# Side-chain swaps in a nanobody against a plasmid stabilization system protein

Our target is a plasmid stabilization system protein from Methanobacteriaceae: MINMELEFKHSALKQLKSYKKKNPIAYKIIREQLGEVVKNPEDIRYKKVKRYPKYKRARKGNYRICFKVVDNCIYIGRIENRSKAYN

Our starting binder is a nanobody of 123 residues: DVQLVESGGGLVQPGGSLRLSCAASGRTSSIGAMGWFRQAPGKEREFIGAILLSFRIIYYALSEKGRFTISRDNSKNTLYLQMNSLRPEDTAVYYCAASTVDYAMRRKNYVYWGQGTLVTVSS

The target's site has a helical part, where hydrophobic L13, L16, L34 and V38 lie among K17, K20, Y27 and R31, and a strand part, which includes E5, L6, E7, F8 and Y75. The nanobody's CDR2 loop faces mainly the helices, while CDR3 runs along the strand from E5 to F8.

Every complex here is a computed model, and every binding outcome is a prediction from those models rather than a measurement. Each round is compared with the parent, the best design so far.

## Round 1: Y59N

Binder Y59, in CDR2, rests against target V38. Is Y59N deleterious to predicted binding?

Result: Yes, and the parent stays. The variant has no reliable pose, so its contacts are unknown. Small, polar asparagine is probably a poor substitute for a ring covering a hydrophobic valine.

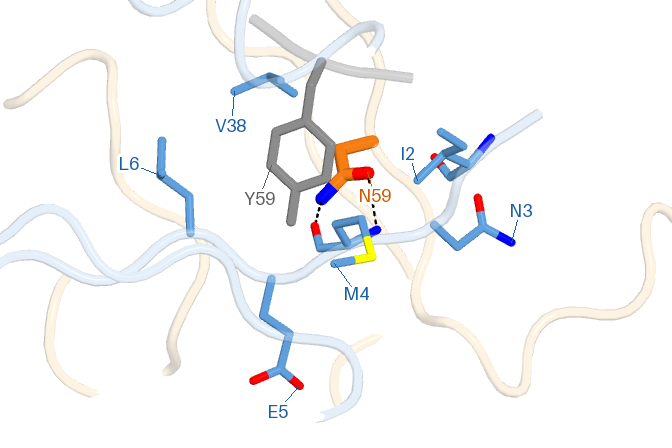
Y59N near target M4, L6 and V38, with the old side chain gray, the new one orange and target residues blue. These views use one predicted model apiece and draw its polar contacts as dashes; the discussion ignores those that don't recur across predictions.

## Round 2: S54E and Y103V

Binder S54, in CDR2, makes a backbone hydrogen bond to target K20. In CDR3, Y103 lies against target E7 and L13 and pairs its backbone with that of F8. How would a binder carrying S54E and Y103V fare?

Result: Likely worse than the parent, with no dependable pose. Valine may be too short to replace the ring, but we cannot separate the two swaps.

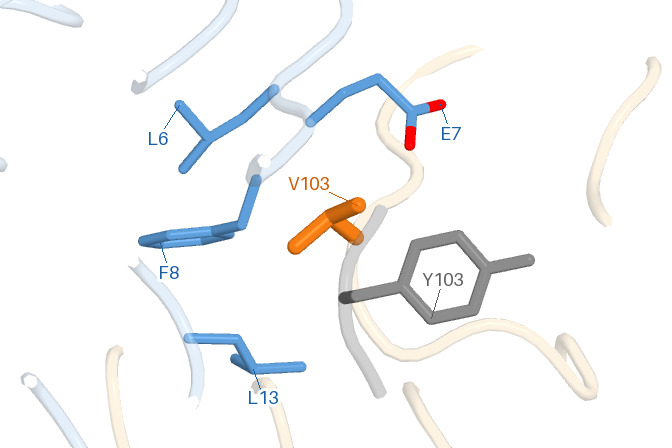
Y103V beside target L6, E7, F8 and L13.

## Round 3: Y103F

Consider Y103F, which keeps the ring that meets target E7 and L13 and removes only its hydroxyl. Does it raise, lower or preserve binding?

Result: It lowers predicted binding, and the placement is uncertain. The hydroxyl seems to matter, though the parent's contacts do not explain why: the hydrogen bond to target F8 uses the backbone.

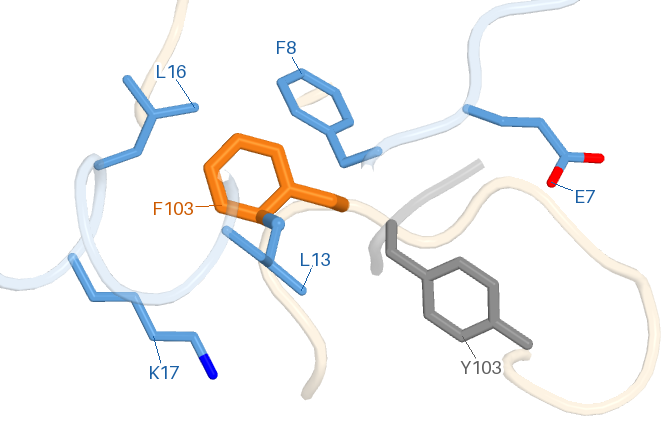
Y103F among target E7, F8, L13, L16 and K17.

## Round 4: Y59F and R106Y

Binder Y59 touches target V38, while R106, in CDR3, forms salt bridges with target E5 and E7 and a hydrogen bond to Y75. Are Y59F and R106Y together deleterious?

Result: Yes, the prediction is worse, and no clear pose emerges. Losing a positive charge between two glutamates is a plausible cause, although the missing hydroxyl at binder position 59 may contribute.

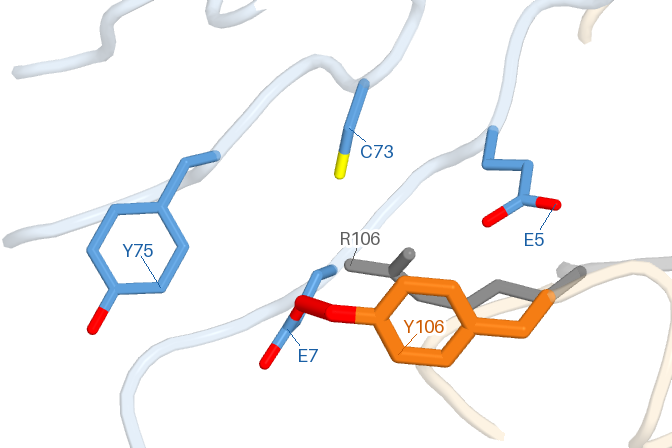
R106Y beside target E5, E7, C73 and Y75.

## Round 5: M105R

Binder M105, in CDR3, packs against target L6, and their backbones share a hydrogen bond. Were the binder to carry M105R, how would it fare?

Result: Likely on par with the parent, which we keep. R105 gives up target L6 and leans on E7, while binder framework residues F47 and L62 pick up target N3 and M4. These gains may offset the loss.

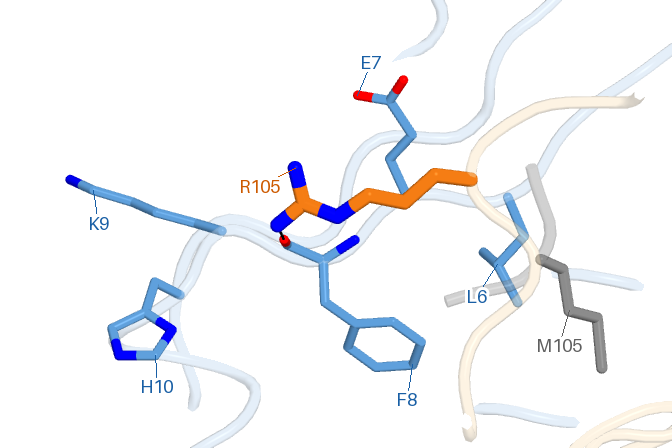
M105R near target L6, E7 and F8, with the old binder laid onto the new pose.

## Round 6: D102V and Y103F

Binder D102, in CDR3, only grazes target L13 and K17, and its neighbor Y103 contacts E7, F8 and L13. Do D102V and Y103F raise, lower or preserve binding?

Result: They lower predicted binding and leave the pose unresolved. Y103F already ranks worse alone, so we learn little about the valine except that it offers no rescue.

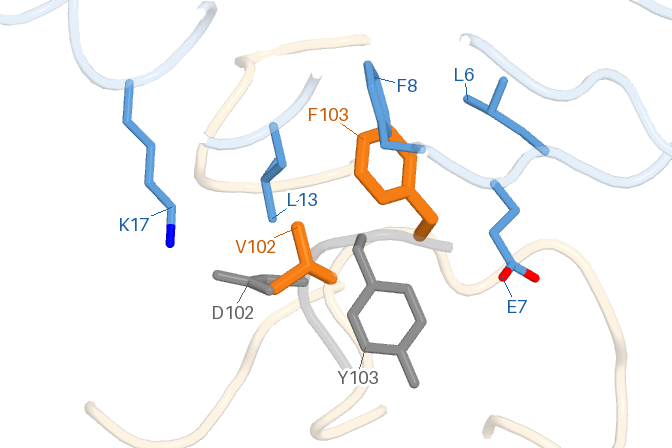
D102V and Y103F near target E7, F8, L13 and K17, overlaid on the parent's pose.

## Round 7: I57F

Binder I57, in CDR2, sits against target F8 and L34. Is I57F deleterious to binding?

Result: No, it is predicted to be advantageous, and this variant becomes the parent. F57 covers target L6, L34, G35 and V38. Glycine has no side chain, so G35 probably leaves room on the helix for a broad ring to settle among hydrophobic neighbors.

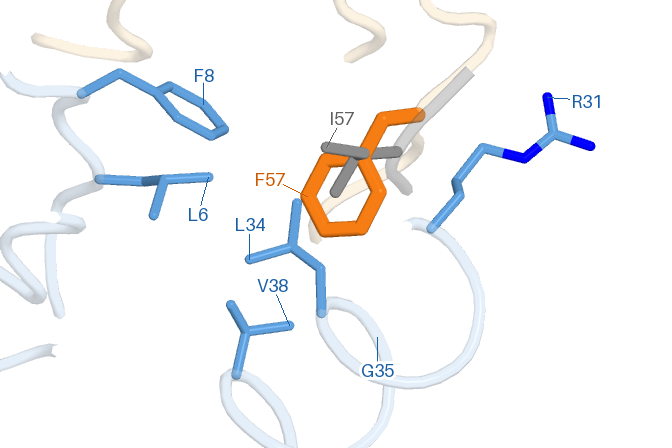
I57F among target L6, F8, L34, G35 and V38.

## Round 8: Y59L

In this parent, binder Y59 touches target M4 and V38 and hydrogen-bonds to the backbone of M4. How would Y59L fare?

Result: Likely far worse, with no trustworthy pose. Leucine is hydrophobic, but it lacks tyrosine's reach and hydroxyl, and this position may need both.

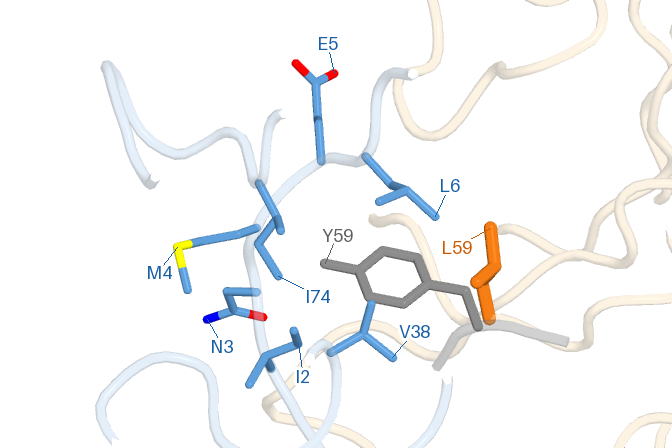
Y59L near target M4, L6, V38 and I74, overlaid on the parent's pose.

## Round 9: Y59V and D102Y

Consider Y59V with D102Y. Binder Y59 engages target M4 and V38, and D102 now forms a salt bridge with target K17. Does the pair raise, lower or preserve binding?

Result: It lowers predicted binding sharply, and the binder cannot be placed reliably. Short valine probably shares leucine's shortcomings, though the bulky, uncharged tyrosine at position 102 could also hurt.

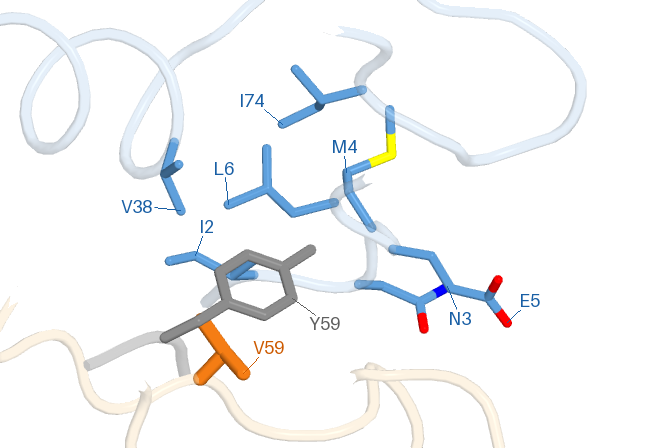
Y59V near target M4, L6, V38 and I74.

## Round 10: F55N and K108S

Binder F55, in CDR2, nestles among target L13, L16, K17 and Y27, with backbone hydrogen bonds to Y27 and R31. K108, in CDR3, has no lasting target contact. Are F55N and K108S deleterious?

Result: Yes, strongly so in the prediction, which yields no firm pose. A polar amide in a hydrophobic patch is the likelier cause, but neither swap is tested alone.

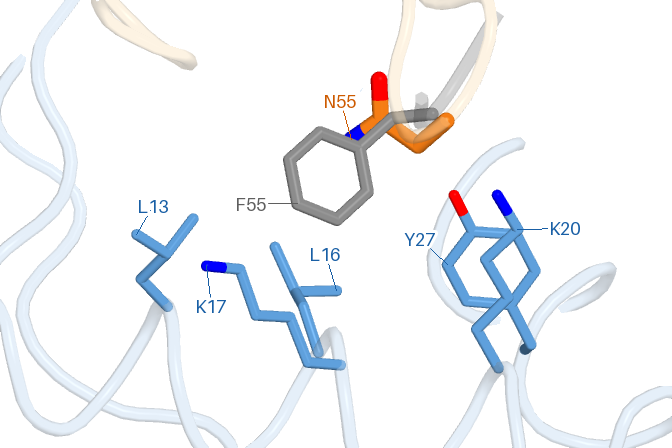
F55N among target L13, L16, K17 and Y27, overlaid on the parent's pose.

## Round 11: F57V and R107K

Binder F57 covers target L6, L34, G35 and V38, and R107, in CDR3, makes a backbone hydrogen bond to target E5. How would the binder fare with F57V and R107K?

Result: Likely far worse than the parent, and its pose is uncertain. Lysine keeps the charge and could keep a backbone bond, so suspicion falls on valine leaving the ring's space unfilled.

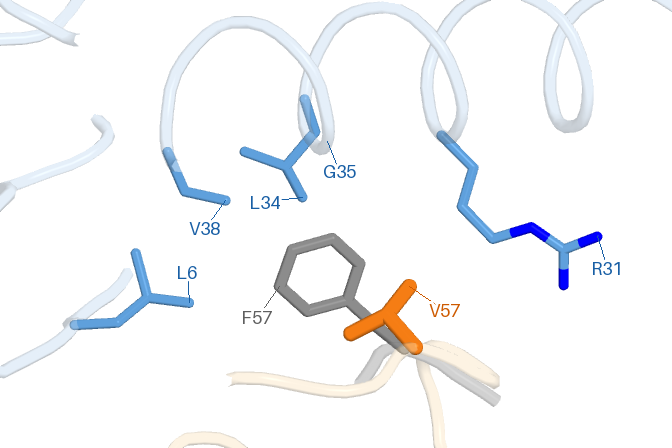
F57V near target L6, L34, G35 and V38, overlaid on the parent's pose.

## Round 12: S54I

Consider S54I, at the CDR2 serine with a backbone hydrogen bond to target K20. Does it raise, lower or preserve binding?

Result: It greatly lowers predicted binding, with no settled pose. A backbone contact alone does not explain this. Perhaps the loop needs a small residue here, which would also fit the round containing S54E.

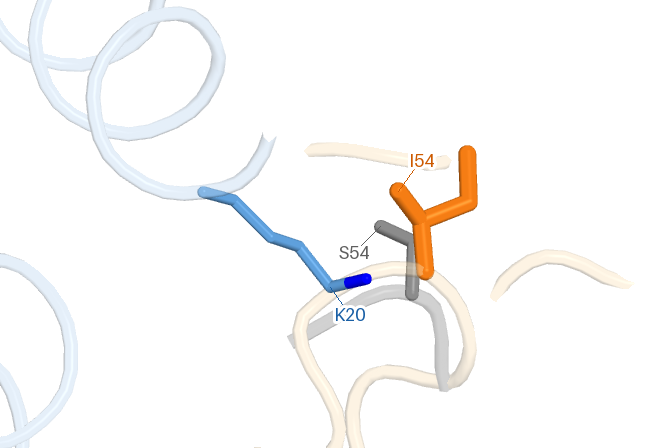
S54I beside target K20.

## Round 13: R56D

Binder R56, in CDR2, just brushes target R31, another arginine. Is R56D deleterious?

Result: No, it is computed to be advantageous, and we carry it forward. D56 makes a backbone hydrogen bond to target R31. Reversing the charge probably relieves repulsion and lets the loop sit more comfortably against the helix.

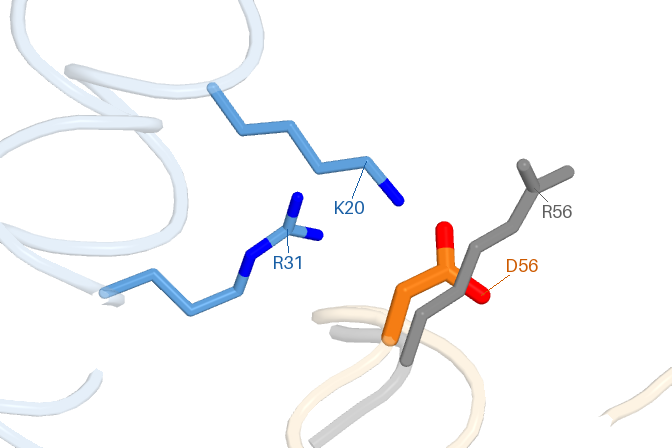
R56D beside target K20 and R31.

## Round 14: D102N and Y110F

Binder D102 has its salt bridge to target K17, while Y110, also in CDR3, makes no consistent target contact. Were the binder to carry D102N and Y110F, how would it fare?

Result: Likely better, and both swaps join the parent. N102 loses the salt bridge and only skims target L13, and F110 still has no steady partner. Elsewhere, binder F47 gains a backbone hydrogen bond to target N3, and binder Y59 reaches target I74. A small shift in the pose may be responsible, but the local contacts do not explain the gain.

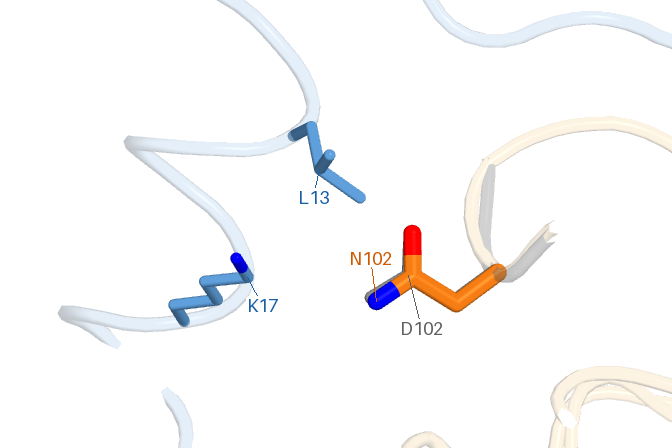
D102N beside target L13 and K17.

## Round 15: R106G and R107E

Binder R106 forms salt bridges with target E5 and E7, touches C73 and hydrogen-bonds to Y75. Binder R107 has its backbone bond to target E5. Do R106G and R107E raise, lower or preserve binding?

Result: They lower predicted binding, so the parent stays. G106 hardly reaches target E5, and E107 holds no stable contact. Other contacts shift too: binder S54 loses target K20, and target F8 trades binder F57 for F55. Removing two positive charges and adding a negative one probably suits this acidic strand poorly.

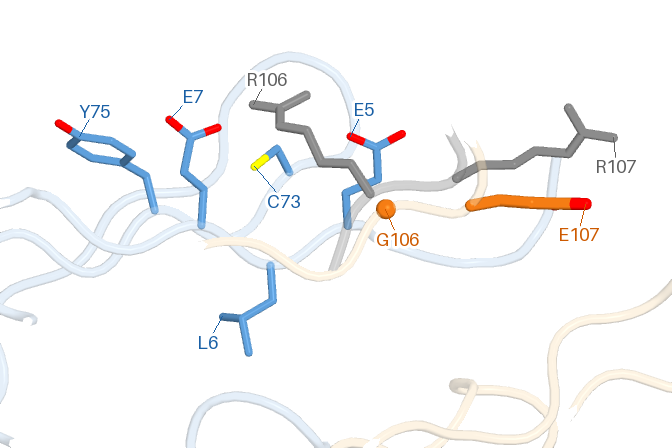
R106G and R107E near target E5, E7, C73 and Y75.

## Round 16: F55L and M105I

Binder F55 lies against target L13, L16, K17 and Y27, with backbone bonds to Y27 and R31. Binder M105 packs and pairs backbones with target L6. Are F55L and M105I deleterious?

Result: No, together they are predicted to be advantageous, and both are kept. L55 contacts target F8, L13 and L16 and retains the backbone bond to Y27, while I105 preserves both interactions with target L6. Binder D56 gains a salt bridge with target R31, and binder L62 meets target K39, although the hydrogen bonds to target N3 and K20 and the contact with I74 are lost.

Leucine may fit the hydrophobic patch where the similarly sized but polar asparagine does not, and beta-branched isoleucine may favor a strand-like backbone. Neither swap can take the credit alone.

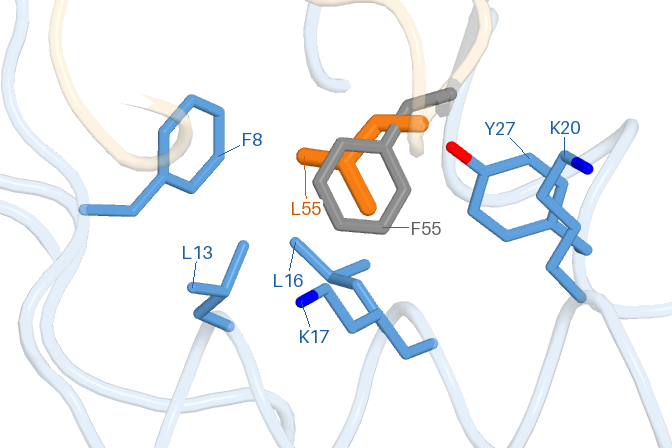
F55L among target F8, L13, L16 and Y27.

## The resulting design

The best design combines F55L, R56D, I57F, D102N, M105I and Y110F. It has a confidently modeled interface and is predicted to bind far better than the start.

Its sequence is: DVQLVESGGGLVQPGGSLRLSCAASGRTSSIGAMGWFRQAPGKEREFIGAILLSLDFIYYALSEKGRFTISRDNSKNTLYLQMNSLRPEDTAVYYCAASTVNYAIRRKNFVYWGQGTLVTVSS

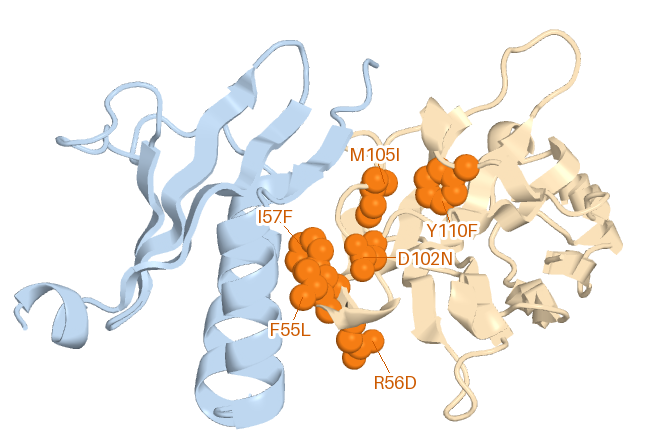
The whole final complex, with the target pale blue, the binder pale orange and side chains that differ from the start as orange spheres.

## What does this target want from a binder?

In CDR2, the predictions favor hydrophobic packing: leucine at binder position 55 against target F8, L13 and L16, and phenylalanine at 57 over target L34, G35 and V38. They favor tyrosine at 59, which both packs and hydrogen-bonds to target M4, along with a small serine at 54 and aspartate at 56, opposite target R31.

In CDR3, they favor backbone pairing with target F8 and L6, through tyrosine at binder position 103 and a hydrophobic residue such as isoleucine at 105, although arginine is tolerated there. Arginine at 106 complements target E5 and E7, whereas a salt bridge to target K17 appears dispensable.

The predictions argue against shrinking binder Y59, removing the hydroxyl of Y103, adding bulk at 54 or placing a positive charge at 56. With less certainty, because those swaps come in pairs, they also disfavor a polar residue at 55, a small one at 57 and the loss of positive charge at 106 and 107.